# Recognizing a strand edge on universal stress protein UspA

An exposed β-strand poses a two-part chemical problem. Its backbone needs hydrogen-bond partners in the right register, while the surrounding side chains, some oily and some charged, need a complementary surface. The target here, universal stress protein UspA from Caulobacteraceae, offers such a site to a 67-residue minibinder. All structures and binding effects below are predictions, as none of these binders has been made or assayed.

Target sequence: MSQRKFLVIADDSLEFQAALRFACRRARSTGGHVALLRVIEPAVFEHWSGVRDEIERQAREEAEAVLQKMAEFVIAETGAPPEFIIMHADNIRAAVRKVVSEDPAIKILVLAAAVGGRGPGPLVASIAKDGVKWGTRKLPVTVVPGDLTDEEIADLA

Starting binder: QDPDGRAAAVLELWPGDEEPEVRLRVAASSPAARRRVLRFFLRLFRRFQRLLYRAYRRFRRRFRRRR

Computed backbone of the complex, before any changes:
Amino acid sequence: MSQRKFLVIADDSLEFQAALRFACRRARSTGGHVALLRVIEPAVFEHWSGVRDEIERQAREEAEAVLQKMAEFVIAETGAPPEFIIMHADNIRAAVRKVVSEDPAIKILVLAAAVGGRGPGPLVASIAKDGVKWGTRKLPVTVVPGDLTDEEIADLA
Amino acid sequence: QDPDGRAAAVLELWPGDEEPEVRLRVAASSPAARRRVLRFFLRLFRRFQRLLYRAYRRFRRRFRRRR
């Protein structure tokens, strides 16, 4: 039986930390694995071929740097490095659809909901509108309020 | 905020054939805290209001057993 993967969207939001911590706790308690998805969206200069190639290289380098920093935390929490998934996609939902369709070991998506007046974030809003179907796959989603403390996450995970 | 009255919860959406199964995992200490958790998720997931109330009732039964 393959190891379960907990998919987490690696973005720059404050609430991301709650999702990551929850996923790490769940992965450790189930003997599972964390996969980090960093999405690179199209740049304004995408139609300029020479500029596009340089922009894409820089974007990939930045994505790798961000993920390496997060990997230190994942290793500390789970005892294993996370899987890195860097994907070019028009939006996060499209990226998740592609990743999930290509990797059956991904069993659960963990998202954070922003707290306060800014709304819950675009992916949480999309799930509230369109549900948990990702192409032909149905994938369970855990929604974590972004303001949970470390102790609260430990109790819930 | 009162630590004893604070509610911590996550929402799980499990796929189903006709409608998703909604579950709440709550580390709450008071009925008021549990209601705040429900209100928070109801605001995010209005389309699933009936399912959220079902999940809340199931959690409420478990919380009574713990007492």

Binder Leu11 and Leu13 pair their backbones with target Val143 and Val141, while the binder's first helix and the loop after it cover the neighboring surface. Every change is made in the binder, and each design is compared with its parent, the best design up to that point.

## Design 1: A9K

Binder Ala9 only grazes target Pro145, Leu148 and Leu156. After A9K, the predicted affinity is lower. No reliable pose emerges, but a long, charged side chain probably fits poorly among these nonpolar neighbors. The starting design remains the parent.

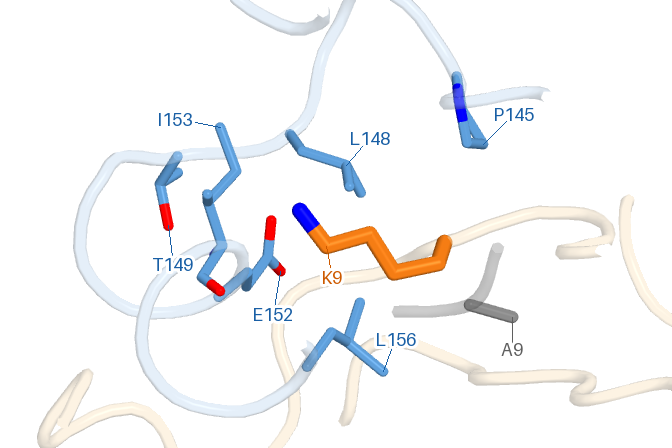
A9K on the parent's pose near target Pro145, Leu148 and Leu156, with the old side chain gray, the new one orange and target residues blue. Only one of the repeated predictions is pictured each time, with dashes for its possible hydrogen bonds; the discussion ignores those that don't recur across predictions.

## Design 2: F45N and R47A

Binder Phe45 rests on target Val124, Ile127, Ala128 and Val143, and Arg47 lies against target Lys129. The F45N/R47A variant is predicted to bind about as well, and is not kept. The pose shifts, bringing both new residues to target Pro120. This rearrangement may offset the lost ring, or the two changes may cancel.

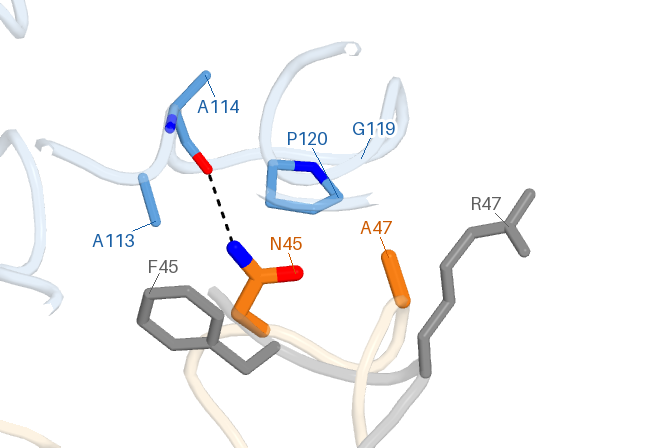
F45N and R47A near target Ala113 and Pro120, with the parent laid onto the new pose.

## Design 3: A8S and F45L

Binder Ala8 touches target Glu152, and Phe45 covers the nonpolar patch around target Val124. Carrying A8S and F45L, the binder is impaired in predicted binding and is set aside. Its placement is uncertain, and the effect of the added hydroxyl cannot be separated from that of the missing ring.

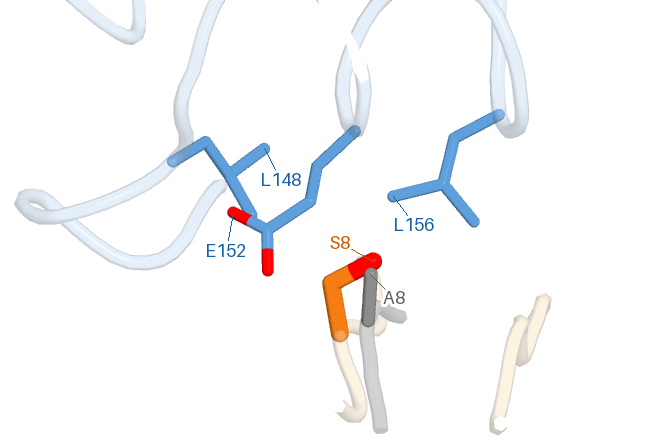
A8S beside target Leu148, Glu152 and Leu156.

## Design 4: L44T

Binder Leu44, in the first helix, leans on target Pro120. Grafting L44T onto the parent leaves its modelled grip essentially unchanged, so leucine stays. Threonine still reaches Pro120, suggesting that this contact does not need a large hydrophobe.

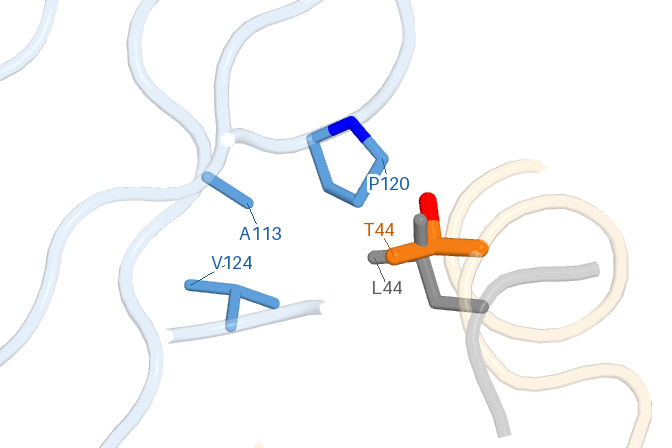
L44T near target Ala113, Pro120 and Val124.

## Design 5: A27G

Binder Ala27, in a loop, contacts target Leu156. Following A27G, the complex shows about the same predicted binding, and the parent stands. Glycine merely brushes target Asp155 and Leu156, while binder Ala8 picks up Leu156. The lost methyl group seems dispensable.

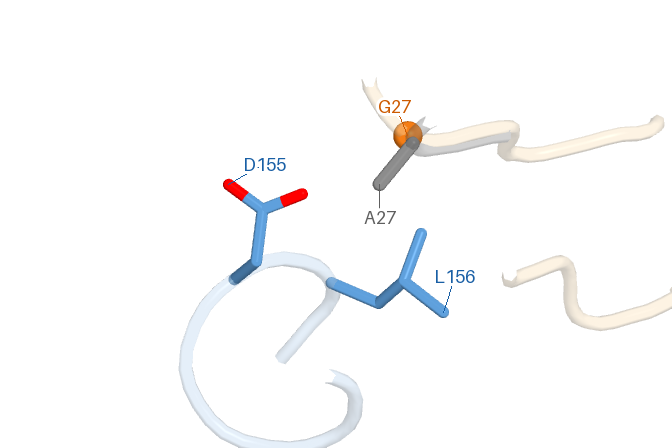
A27G beside target Asp155 and Leu156.

## Design 6: R25A, F45I and F48M

Binder Arg25 lies against target Leu156 and hydrogen-bonds to its backbone and that of Ala157, despite the like charge of target Arg26 nearby. Phe45 and Phe48 both touch target Ala128. After R25A, F45I and F48M, the computed affinity is lower, and the changes are dropped. No dependable pose is found; lost hydrogen bonds or lost aromatic surface could be responsible.

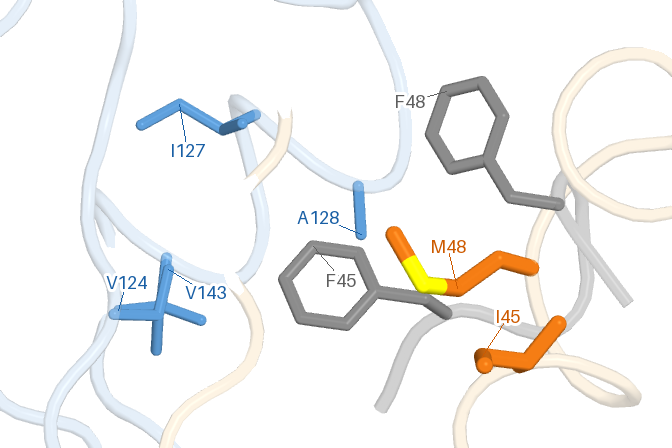
F45I and F48M on the parent's pose, near target Val124, Ile127, Ala128 and Val143.

## Design 7: V26K, F41I and L44M

Binder Val26, on the second strand, scarcely reaches target Leu156, while Phe41 meets target Pro145 and Leu44 meets Pro120. The V26K/F41I/L44M variant is predicted to bind worse and is discarded. It cannot be placed with confidence. Since position 44 tolerates threonine, suspicion falls more on the new charge or the lost ring, though neither is isolated.

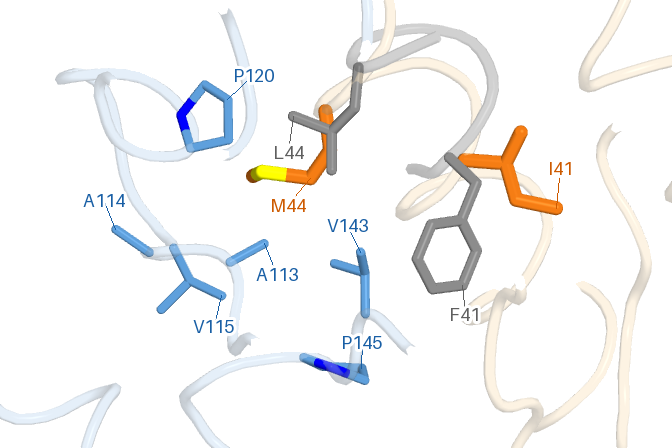
F41I and L44M near target Val115, Pro120, Val143 and Pro145.

## Design 8: A8M and V10Q

Binder Ala8 adjoins target Glu152, and Val10 nestles against target Phe22, Thr142 and Val144. Carrying A8M and V10Q, the binder is expected to bind more weakly, and the parent is retained. The pose is unresolved. A polar amide plausibly suits the largely nonpolar surroundings of position 10 poorly, but methionine's bulk may also matter.

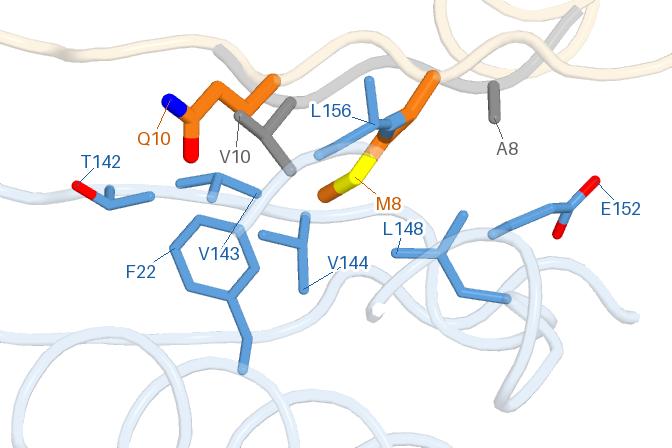
A8M and V10Q near target Phe22, Thr142, Val144 and Glu152.

## Design 9: R47Q

Binder Arg47, in the loop after the first helix, sits against target Lys129. Grafting R47Q onto the parent greatly improves its predicted grip, and this design becomes the parent. Gln47 settles against target Pro120 and Ala128, and binder Arg6 trades its salt bridge with target Glu152 for one with Glu151. Removing a positive charge beside lysine may help. Alanine removed it without a net gain in design 2, so either the accompanying F45N masked the benefit or glutamine's own fit matters.

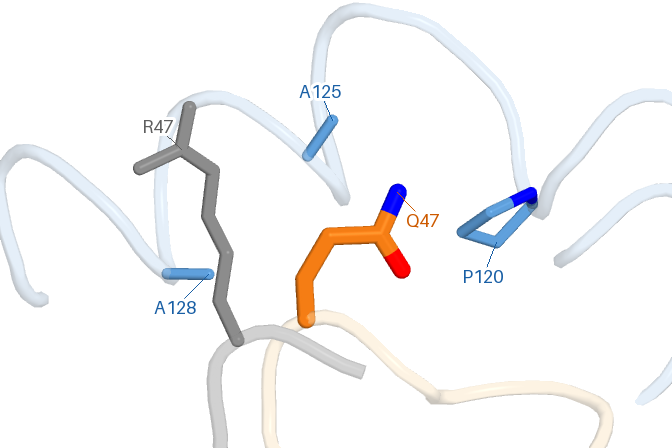
R47Q near target Pro120, Ala125 and Ala128, with the earlier binder laid onto the new pose.

## Design 10: A8P, E12R and Q47E

Binder Ala8 now touches target Glu152 and Leu156, Glu12 skims target Val141 and Thr142, and Gln47 meets target Pro120 and Ala128. Following A8P, E12R and Q47E, the complex shows severely impaired predicted binding, and none is kept. No credible pose remains. A backbone restraint, a reversed charge and a new charge arrive together, leaving the cause open.

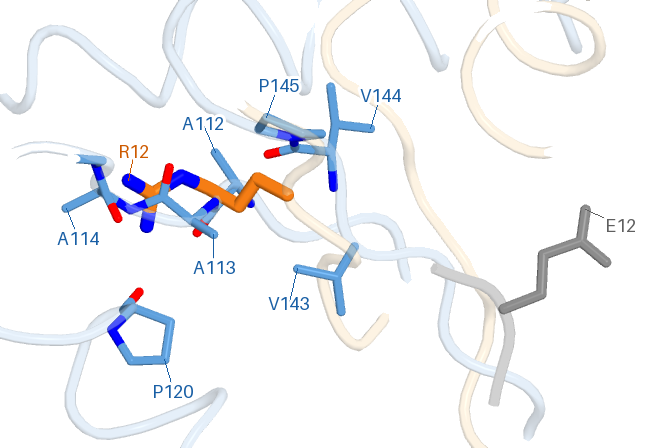
E12R on the parent's pose, with target Ala113, Val143, Val144 and Pro145 among the residues drawn.

## Design 11: P15Y

Binder Pro15, just past the pairing strand, fits against target Val132, Lys138 and Pro140. After P15Y, the predicted affinity is far lower, so proline stays. The variant has no trustworthy pose. Proline's compact ring probably both fits this spot and shapes the loop, whereas tyrosine adds bulk and frees the backbone.

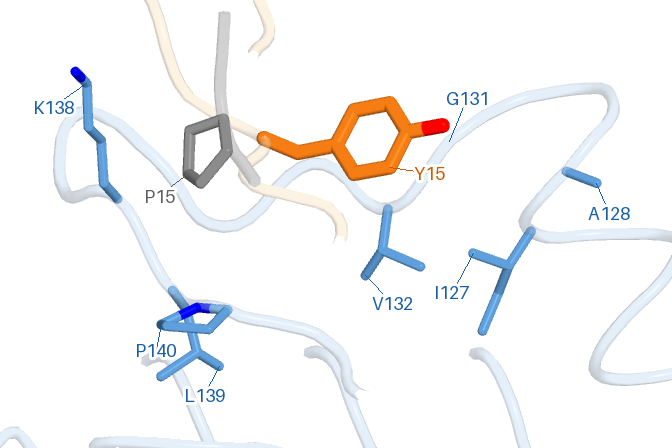
P15Y near target Val132, Lys138, Leu139 and Pro140.

## Design 12: A7P and A9G

Binder Ala7 hardly touches target Glu152, and Ala9 lies lightly against target Pro145, Leu148 and Leu156. The A7P/A9G variant is predicted to bind better and becomes the parent. Pro7 packs against target Pro145, while Gly9 remains in glancing contact. Binder Glu12 gains a salt bridge with target Arg26, and Leu13 regains contact with target Val132. Added packing and less bulk at position 9 may both contribute; neither is tested alone.

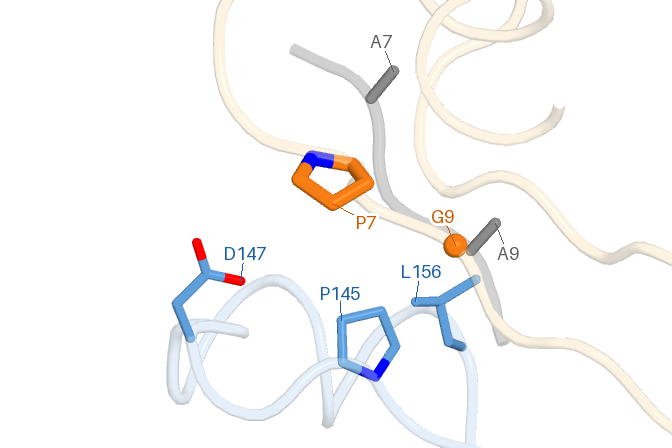
A7P and A9G near target Pro145, Asp147 and Leu156.

## Design 13: F48W

Binder Phe48 now only brushes target Ile127 and Ala128. Carrying F48W, the binder is about unchanged in predicted binding, and phenylalanine is kept. Tryptophan packs against both residues and target Gly131, and hydrogen-bonds to the Ala128 backbone, but the salt bridge from binder Glu12 disappears. Local gains may be offset elsewhere.

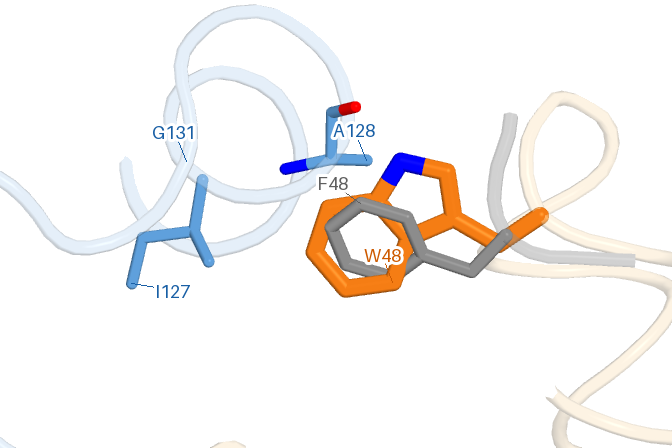
F48W beside target Ile127, Ala128 and Gly131.

## Design 14: L11V, L13E and F41Q

Binder Leu11 and Leu13 pair with the target strand, Leu13 also touches target Val132, and Phe41 covers target Val143 and Pro145. Grafting L11V, L13E and F41Q onto the parent sharply loosens its modelled grip, and the design is dropped. No firm pose results. Polar groups facing nonpolar surface are a likely cost, though valine's share is unknown.

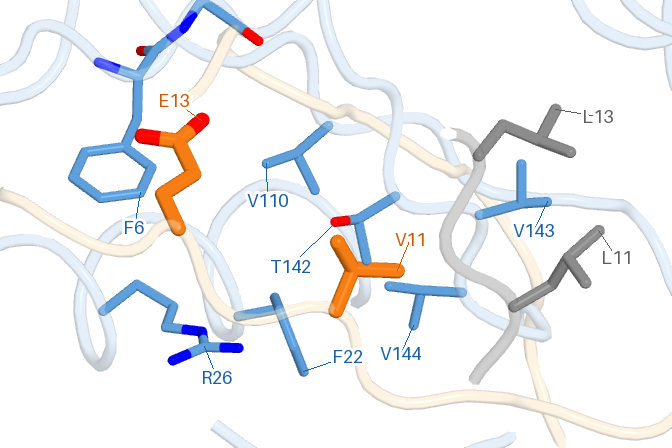
L11V and L13E on the parent's pose, with target Phe22, Arg26, Thr142 and Val143 drawn.

## Design 15: E12F and F40L

Binder Glu12 forms the salt bridge with target Arg26, and Phe40 spans target Ala113, Val115 and Pro145. Following E12F and F40L, the complex shows impaired predicted binding, so the parent stands. Phe12 lies against target Phe22 and Thr142 but cannot form the ion pair. Leu40 no longer reaches Ala113, and binder Pro7 loses Pro145. The new packing apparently fails to repay these losses.

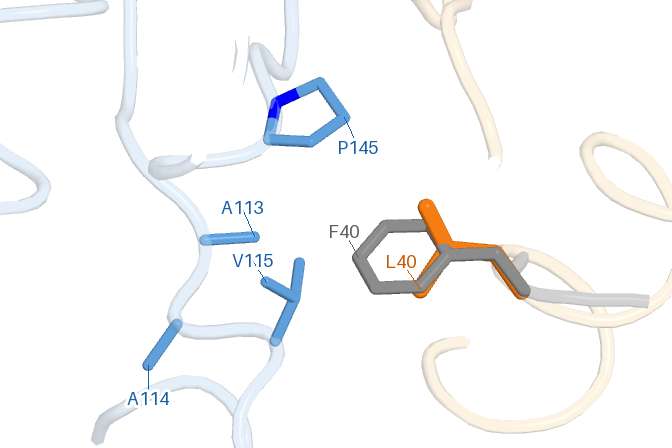
F40L near target Ala113, Val115 and Pro145.

## Design 16: L13A, R25W and F45H

Binder Leu13 contacts target Val132, Arg25 hydrogen-bonds to the backbone of target Leu156, and Phe45 rests on target Val124, Ala128 and Val143. After L13A, R25W and F45H, the expected affinity is much lower, and all three are discarded. The binder cannot be reliably positioned. Reduced nonpolar contact and the loss of arginine's hydrogen bond are both plausible causes.

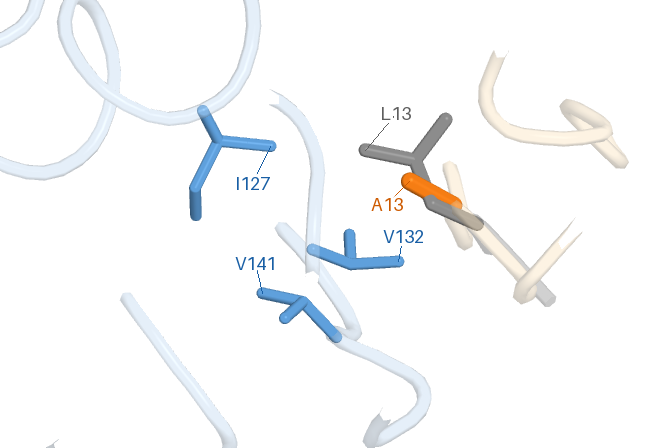
L13A near target Ile127, Val132 and Val141.

## Design 17: L11G, E12R and D17L

Binder Leu11 pairs with target Val143, Glu12 bridges to target Arg26, and Asp17 just reaches target Lys138. The L11G/E12R/D17L variant is predicted to bind far worse and is not kept. Its pose is undetermined. Glycine may destabilize the pairing strand, and Arg12 could repel Arg26. Both designs containing E12R fare badly, but each includes other changes.

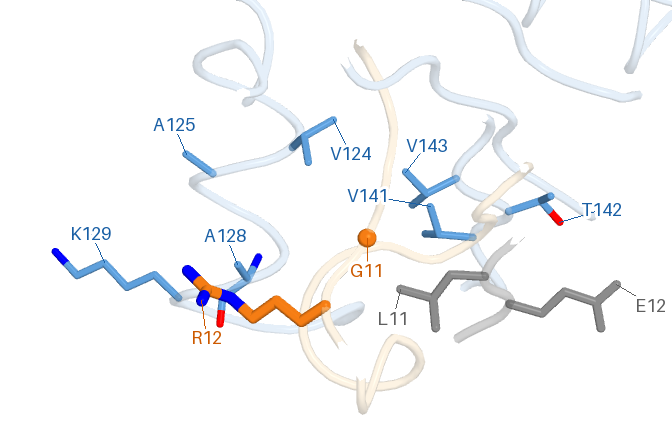
L11G and E12R on the parent's pose, near target Val141, Thr142 and Val143.

## Design 18: V10I, L13I and W14F

Binder Val10 meets target Phe22, Thr142 and Val144, Leu13 touches target Val132 and pairs with Val141, and Trp14 lies on target Pro140. Carrying V10I, L13I and W14F, the binder is improved in predicted binding, and all three are kept. The new residues have the same partners, so the contacts alone do not explain the gain. A closer fit or isoleucine's preference for β-strands may contribute.

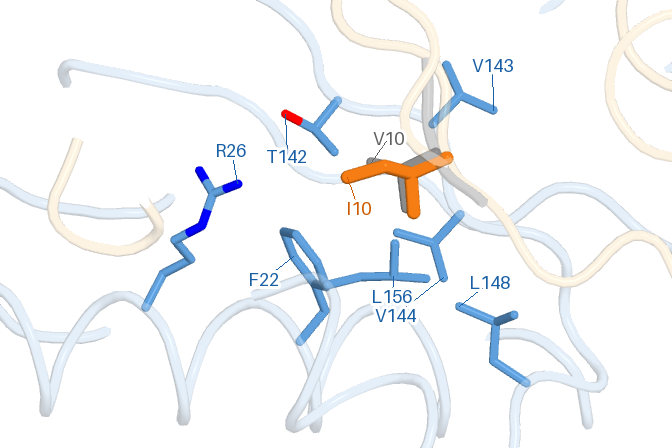
V10I near target Phe22, Thr142 and Val144.

## What the target asks of a binder

Design 18 is the best overall. It carries A7P, A9G, V10I, L13I, W14F and R47Q, has a confidently modelled interface, and is predicted to bind far better than the start.

Final binder: QDPDGRPAGILEIFPGDEEPEVRLRVAASSPAARRRVLRFFLRLFRQFQRLLYRAYRRFRRRFRRRR

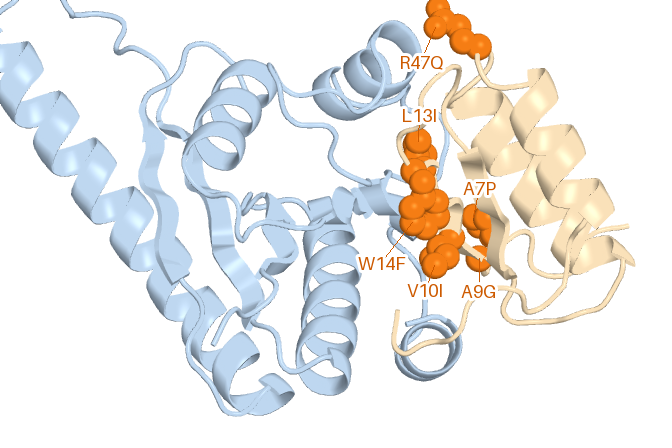
The final complex, with the target pale blue, the binder pale orange and side chains that differ from the start as orange spheres.

The predictions favor a binder strand that pairs with target Val141 and Val143 through positions 13 and 11. Its side chains are mostly nonpolar: isoleucine at 10 against target Phe22 and Val144, leucine at 11, isoleucine at 13 against Val132, and phenylalanine at 14 on Pro140. Proline at 15 and, less certainly, at 7 suits the flanking loops, and position 9 is best kept small.

Beside the strand, binder Phe40, Phe41 and Phe45 cover the target's nonpolar surface from Ala113 to Pro145. Binder Glu12 pairs with target Arg26, Arg6 with Glu152, and Arg25 with the Leu156 backbone, though none of these six residues is changed alone. Neutral glutamine is favored over arginine at 47, even though it makes no clear contact in the final model. Positions 27, 44 and 48 allow some latitude.

The clearest things to avoid are lysine at 9 and tyrosine at 15. On the weaker evidence of combined changes, the predictions also disfavor polar residues at 10, 13 and 41, glycine at 11 and a positive charge at 12.